User: A tyrosine on a loop, with an aspartate beside it, marks a site on the YlxP-like protein from Bhargavaea. I want to understand what suits a nanobody to this target.

Target sequence: MIVAAECEFFLYDTHSLKEKRAILQRMLTRARQQFNVSIAETDHQDLWQRAGITLAAASSSGTVAEREIDRVLNFLMSHSGWEMTSSKKYHL

Starting nanobody: QVQLVETGGGLVQPGGSLRLSCAASGFTFSDSGMGWARQVPGKGLEWVSYINAGGRIYYQDSVKGRFTISRDNAKSTVYLQMNSLKPEDTAVYYCATFYRKGGWFDNEESWGQGTQVTVSS

Here is the predicted structure of the unmutated complex.
């Protein structure tokens, strides 16, 4: 069972691509360490105020996979330096 | 139905001041970030200022020290106080939000109709 999500963020407090990459590296690394997910920036890599992020979880239970996705999204949304502007969830 | 209505635009001389207001409805204002973007004639849309639900604020470098964003959650209104206005500040100013439509993971971008600001002698 695989659950995935695509989400987009607005980085309102970022003034350079280097600053954006530092924030993403920290947030994505923490997500990989704390949760059982695959996660990467998949869109807007050349824009400093936007980020497109894709994440996926696999489990023998679809409910467990979906819960892990929801926990990661809550973690990402807890960071005060950006706003989630859209998201889409997929059950595969 | 989400609505954002900007007011307070107009014609002002260089060095003058204006205060923009954006009245919001149709979503939980206190849980949403609010911002201002502008469309400069012949150029693309650019973000001017943003205030998140917790009060953290962003300003574009060109307006820092001259513009002040604030919000009044009781009135569901965001403001942009614009001081020391310059001709390059001439633009249509739009209010915008990234509100939660129905849940934690259901955010949507919404924009107002815009208000014209003209800075000219």

Reply: The structures and the effect of each change are inferred from computer predictions, not measured. Nanobody numbering is sequential along the chain. Each round is compared with the baseline, the best design so far.

User: The starting nanobody has no reliable pose, so its contacts are unknown. Is G33L+Y50F+F98G, one change in each of its three CDR loops, harmful or helpful?

Reply: Harmful, the prediction suggests. The variant has no reliable pose either, and the three effects cannot be separated.

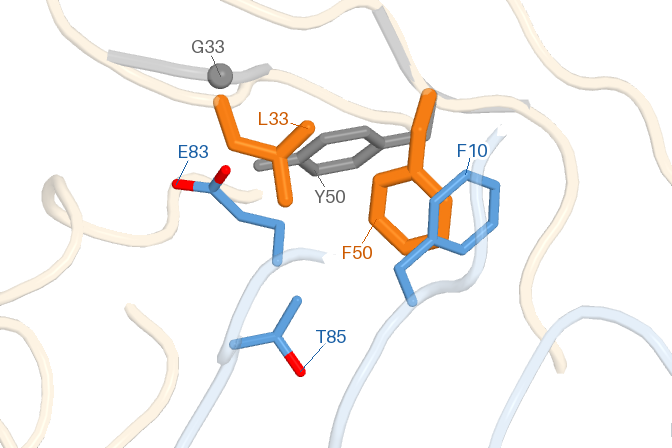
Y50F and G33L near target Phe10, Glu83 and Thr85, with the old binder laid onto the new pose; in close-ups, old side chains are gray, new ones orange and target residues blue. Throughout, dashed lines are the polar contacts of just the one model drawn; the text follows the consensus of the predictions, so the two can differ.

User: Is E109V, which removes a negative charge from CDR3, predicted to improve on the baseline?

Reply: No, it is a predicted step backward. Neither version docks convincingly, so no contacts explain why.

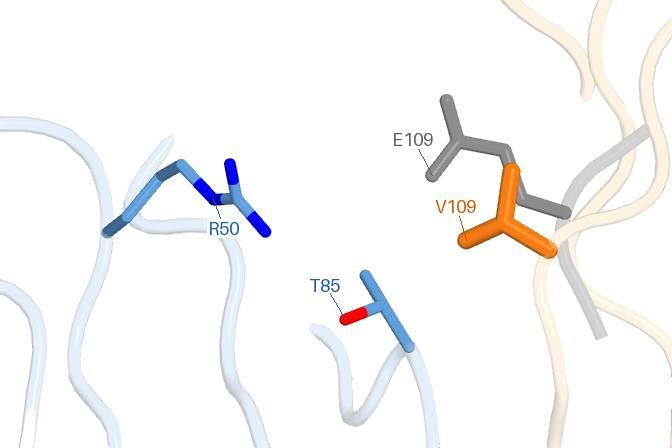
E109V with target Arg50 and Thr85.

User: Would N107Q, lengthening a CDR3 amide by one carbon, be a gain or a loss?

Reply: A loss, as modelled. The pose remains uncertain, and the starting design stays the baseline.

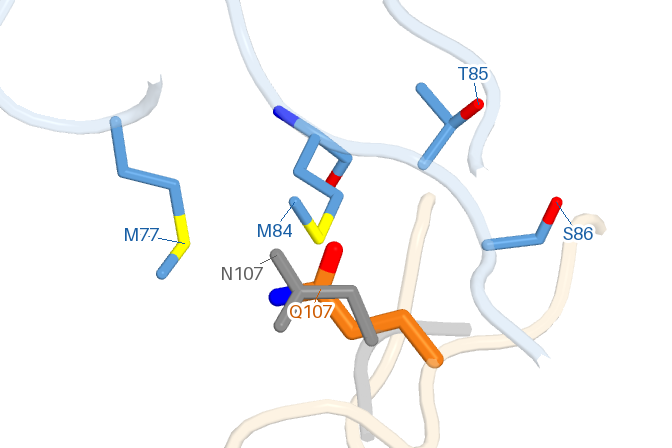
N107Q with target Met77, Met84, Thr85 and Ser86.

User: N107I makes that same position hydrophobic. Is the nanobody a worse binder for it?

Reply: No, it is predicted to bind better. A credible pose appears, with Ile107 against Met84 and Thr85 on a target strand. A branched, nonpolar side chain probably suits the methionine and the threonine's methyl group better than an amide does. N107I enters the baseline.

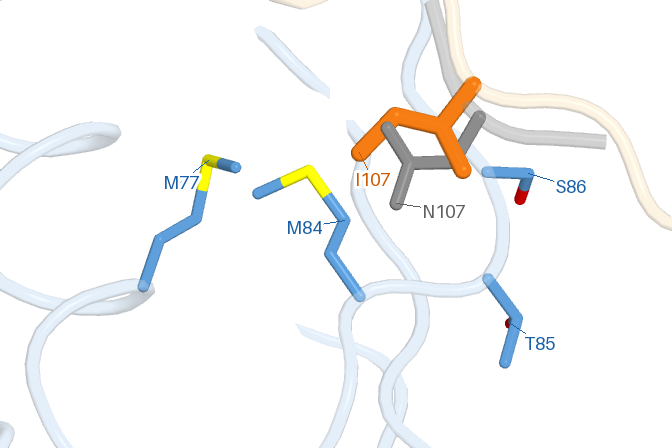
N107I with target Met77, Met84, Thr85 and Ser86.

User: Is I107K, putting lysine where isoleucine meets target Met84 and Thr85, harmful or helpful?

Reply: Very harmful, by the prediction. The pose becomes unreliable again, plausibly because burying a charge against that patch is costly.

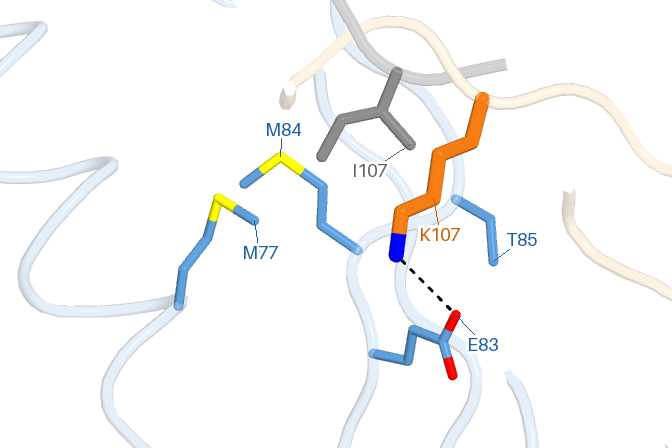
I107K with target Met77, Glu83, Met84 and Thr85.

User: Binder Arg56 in CDR2 lies against target Tyr12, forms a salt bridge with Asp13 and hydrogen-bonds to Ser80. Binder Tyr59 grazes target His15, and Arg100 in CDR3 grazes Met77. Is R56I+Y59E+R100L an improvement?

Reply: No, the computed result is worse, with no dependable pose. Both arginines go and an acid arrives, but no single change can be blamed.

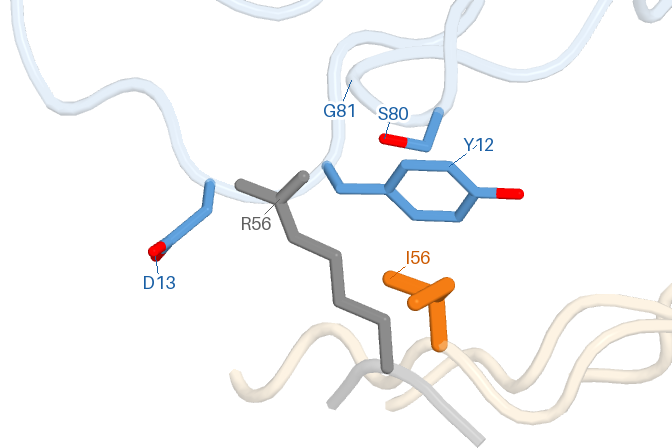
R56I with target Tyr12, Asp13, Ser80 and Gly81.

User: Would R56V alone, replacing that partner of target Tyr12, Asp13 and Ser80, be a gain or a loss?

Reply: Neither one: predicted binding is about the same. Val56 only brushes Tyr12, so the salt bridge and hydrogen bond seem to add little here, perhaps because water competes for them. The baseline keeps its arginine.

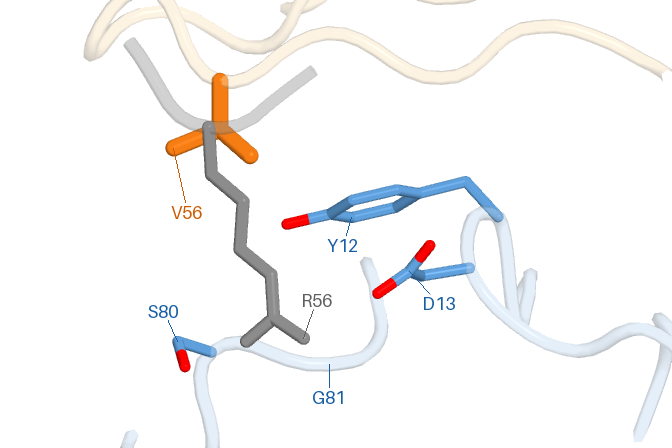
R56V with target Tyr12, Asp13, Ser80 and Gly81.

User: Binder Tyr58 in CDR2 rests on target Tyr12 and His15 and hydrogen-bonds to Gln49. Does the nanobody bind worse after Y58S?

Reply: No, it is expected to bind far better. Ser58 nestles against target Tyr12 and Asp13, hydrogen-bonding to the backbone of the first and to the aspartate. Binder Asn52 gains a hydrogen bond to the backbone of target Ser80, and Arg56 now also packs against Asp13 and Ser80. The smaller side chain likely lets CDR2 settle closer. Y58S is carried forward.

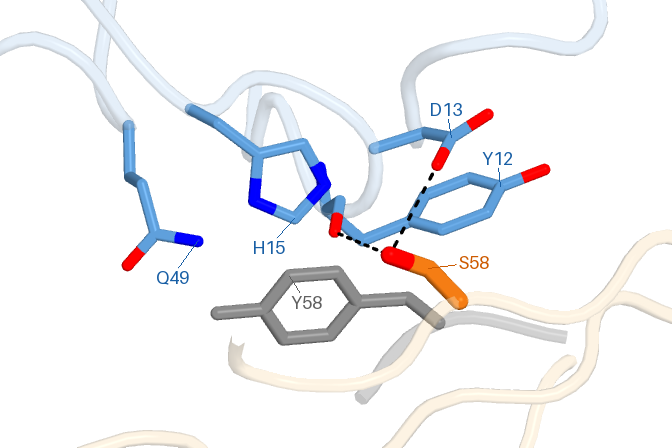
Y58S with target Tyr12, Asp13, His15 and Gln49.

User: In CDR3, Phe98 contacts target Phe10 and Thr85, Trp104 hydrogen-bonds to Asn74, and Ile107 covers Met84 and Thr85. Is F98Y+W104Q+I107L harmful or helpful?

Reply: Strongly harmful, as computed, and no trustworthy pose remains. Losing the tryptophan ring or reshaping the isoleucine could matter, but this round isolates none of the three.

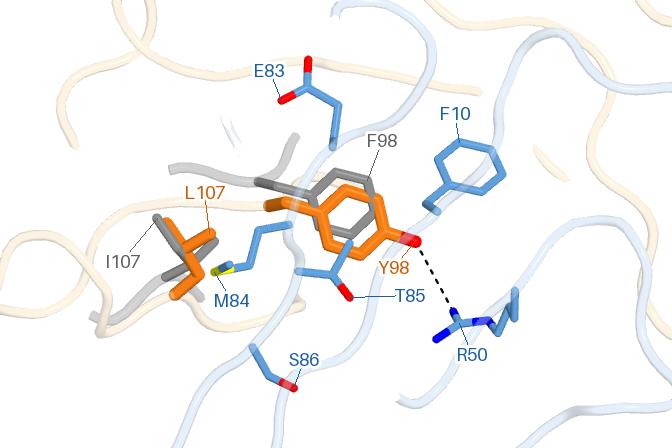
F98Y and I107L with target Phe10, Arg50, Glu83, Met84, Thr85 and Ser86.

User: I107N restores asparagine at the position facing target Met84 and Thr85. Is that predicted to beat the baseline?

Reply: No, it is a large predicted step backward. Asn107 hydrogen-bonds to the backbone of target Met84, and binder Glu109 gains a salt bridge with target Arg50. However, the isoleucine's packing is gone, as is the bond from binder Asn52 to target Ser80. The new polar contacts apparently cannot make up for those losses.

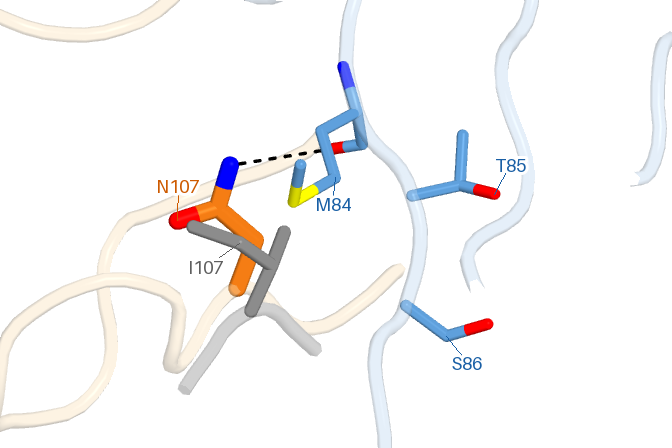
I107N with target Met84, Thr85 and Ser86.

User: Binder Tyr50 sits against target Phe10, Tyr12 and Glu83, and Phe98 against Phe10 and Thr85. Glu108 in CDR3 has no lasting contact. Would Y50W+F98Y+E108S be a gain or a loss?

Reply: A predicted gain. Trp50 keeps the same three neighbours and adds a hydrogen bond to Glu83, presumably through its ring NH. Tyr98 packs as phenylalanine did, and Ser108 makes no lasting contact. The tryptophan is a tempting explanation, but the credit belongs to the set. All three join the baseline.

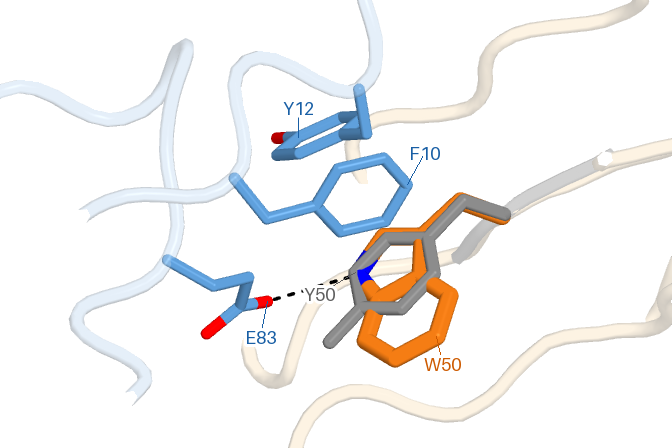
Y50W with target Phe10, Tyr12 and Glu83.

User: In CDR2, Trp50 meets target Phe10, Tyr12 and Glu83, Arg56 meets Tyr12, Asp13 and Ser80, and Ser58 bonds to Tyr12 and Asp13. Is the nanobody a worse binder after W50T+R56N+S58F?

Reply: Yes, it is predicted to bind far worse, and its placement becomes uncertain. A large ring is removed at one position and another is added where serine fit closely. Either could hurt, as could the loss of the arginine.

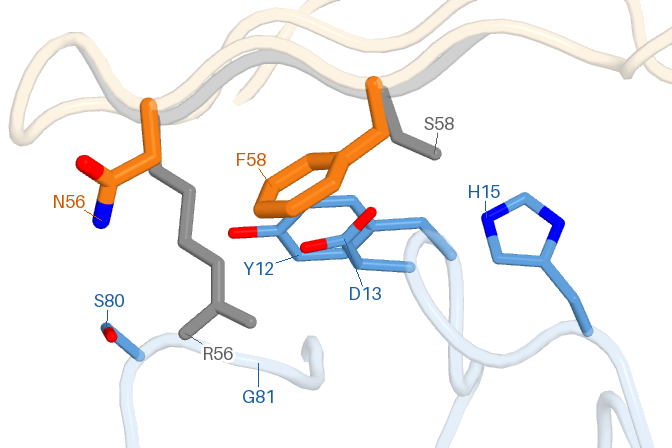
S58F and R56N near target Tyr12, Asp13, His15, Ser80 and Gly81, with the variant laid onto the earlier design's pose.

User: Is S58Y alone, replacing the serine bonded to target Tyr12 and Asp13, harmful or helpful?

Reply: Very harmful, the modelling suggests, leaving no convincing pose. This mirrors the earlier gain from Y58S and supports the idea that a ring here holds CDR2 away from the target loop.

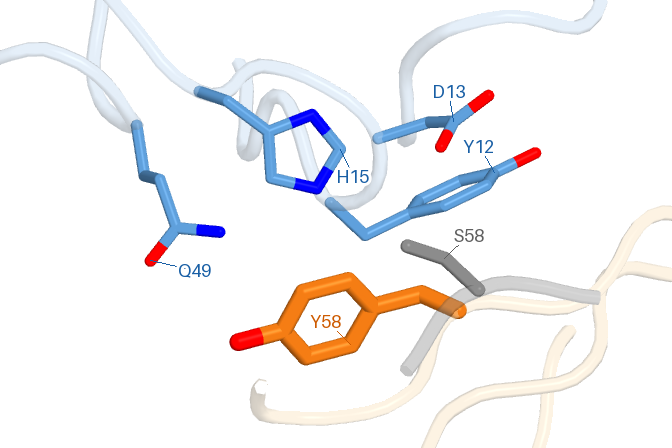
S58Y with target Tyr12, Asp13, His15 and Gln49.

User: What about W50T alone, at the position that covers target Phe10 and Tyr12 and bonds to Glu83? Is that an improvement?

Reply: No, predicted binding falls sharply and the pose is no longer dependable. Threonine is probably too short to span the two target rings, which both tyrosine and tryptophan can reach.

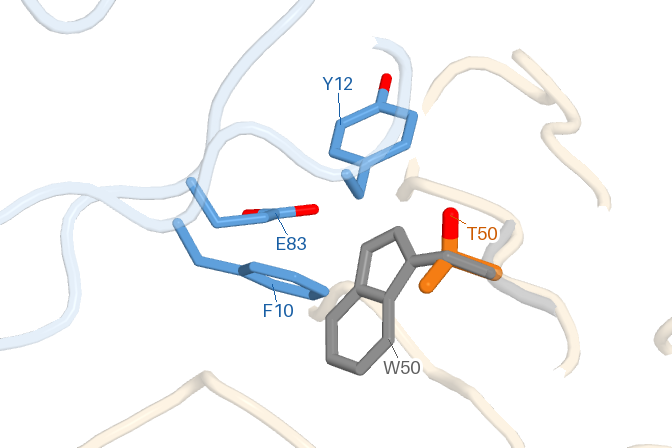
W50T near target Phe10, Tyr12 and Glu83, with the variant laid onto the earlier design's pose.

User: W50Y+S58Y+I107N restores three starting residues. At present, position 50 touches target Phe10, Tyr12 and Glu83, position 58 touches Tyr12 and Asp13, and position 107 touches Met84 and Thr85. A gain or a loss?

Reply: A large computed loss, without a reliable pose. S58Y and I107N are each very damaging alone, so this says little about tyrosine versus tryptophan at position 50.

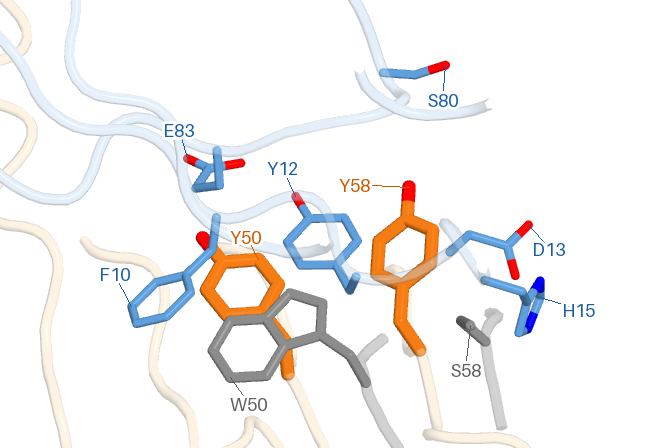
W50Y and S58Y with target Phe10, Tyr12, Asp13, His15, Ser80 and Glu83.

User: Phe105 in CDR3 lies along a target helix, against Asp70, Leu73, Asn74 and Met77, while its backbone hydrogen-bonds to Ser87. Does F105W make a worse binder?

Reply: Yes, it is expected to bind worse. Trp105 keeps the backbone bond but loses the helix packing. Binder Trp104 takes over against Asp70, Leu73 and Asn74, giving up its hydrogen bond to Asn74, and Tyr98 loses contact with target Phe10. The larger ring seems not to fit, forcing CDR3 to rearrange.

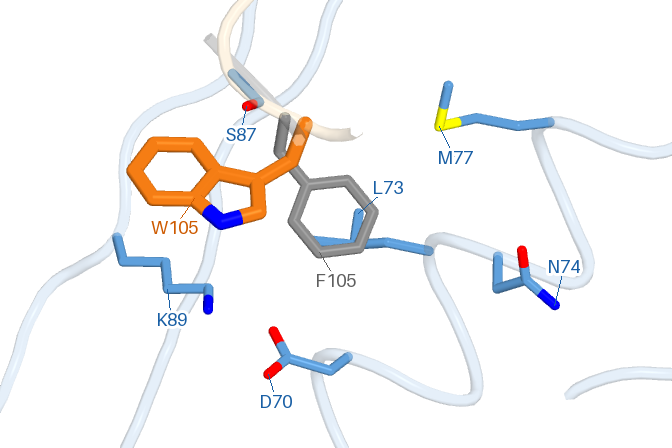
F105W with target Asp70, Leu73, Asn74, Met77, Ser87 and Lys89.

User: Gly33 in CDR1 makes only a glancing contact with target Glu83. Is G33Y harmful or helpful?

Reply: Severely harmful, according to the prediction, and the docking becomes uncertain. There may be no room for a ring there, so a light contact need not mean spare space.

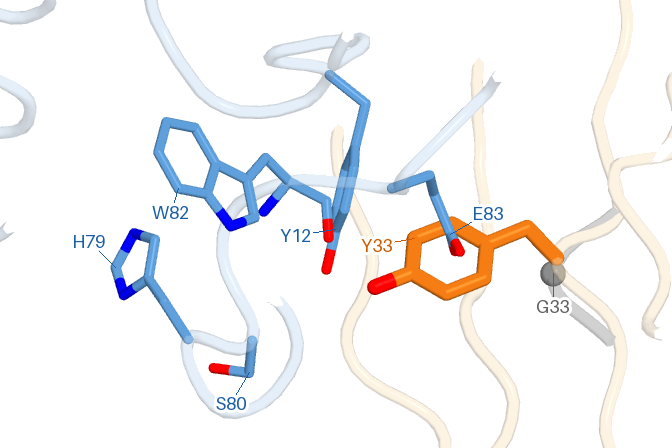
G33Y near target Tyr12, His79, Ser80, Trp82 and Glu83, with the variant laid onto the earlier design's pose.

User: Is I107P, exchanging the isoleucine on target Met84 and Thr85 for another nonpolar residue, predicted to be an improvement?

Reply: No, it is a large predicted setback, with no credible pose. Proline restricts the backbone and lacks isoleucine's reach, so being nonpolar is apparently not enough.

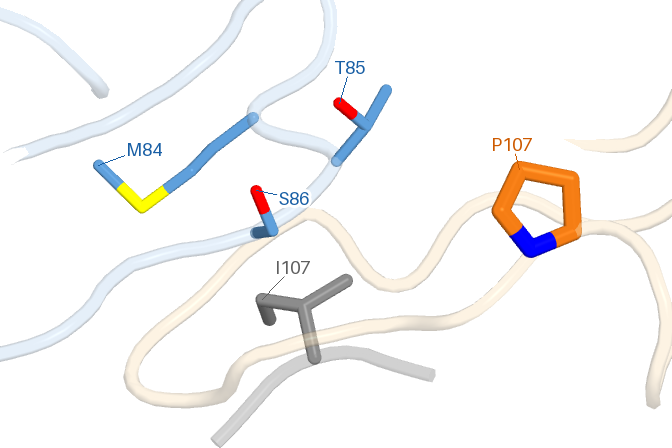
I107P near target Met84, Thr85 and Ser86, with the variant laid onto the earlier design's pose.

User: Which design is best overall?

Reply: The one carrying Y50W+Y58S+F98Y+N107I+E108S. It has a confidently modelled interface and is predicted to bind far better than the start.

Final nanobody: QVQLVETGGGLVQPGGSLRLSCAASGFTFSDSGMGWARQVPGKGLEWVSWINAGGRISYQDSVKGRFTISRDNAKSTVYLQMNSLKPEDTAVYYCATYYRKGGWFDISESWGQGTQVTVSS

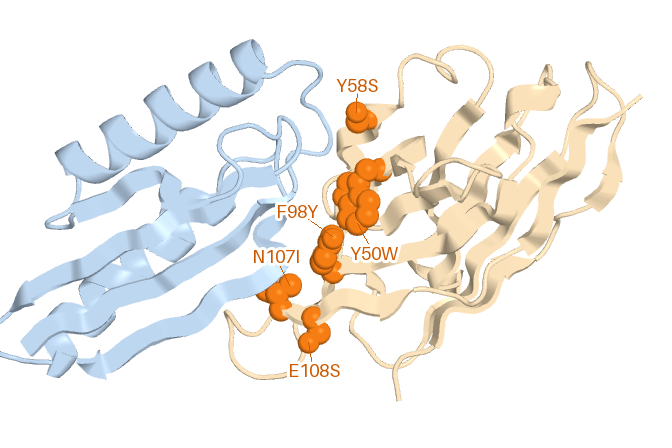
The whole final complex, with the target pale blue, the binder pale orange and the side chains that differ from the start as orange spheres.

User: So what does this target want from a binder?

Reply: The predictions favor aromatic cover for target Phe10 and Tyr12. Binder Trp50 spans both and bonds to Glu83, while Tyr98 and framework Trp47 also meet Phe10. Beside target Tyr12 and Asp13, they favor a small hydrogen-bonding residue, serine, at position 58. Binder Asn52 adds bonds to Tyr12 and Ser80. Arg56 pairs with Asp13, though valine does about as well in the earlier design that still has Tyr58.

In CDR3, they favor isoleucine at 107 against target Met84 and Thr85, and phenylalanine at 105 against the helix around Leu73 and Met77, with Trp104 bonding to Asn74.

They disfavor tyrosine at binder positions 33 and 58, threonine in place of the ring at 50, tryptophan at 105, and lysine, proline or an amide at 107. Across these rounds, close fit appears to matter more to predicted binding than salt bridges do.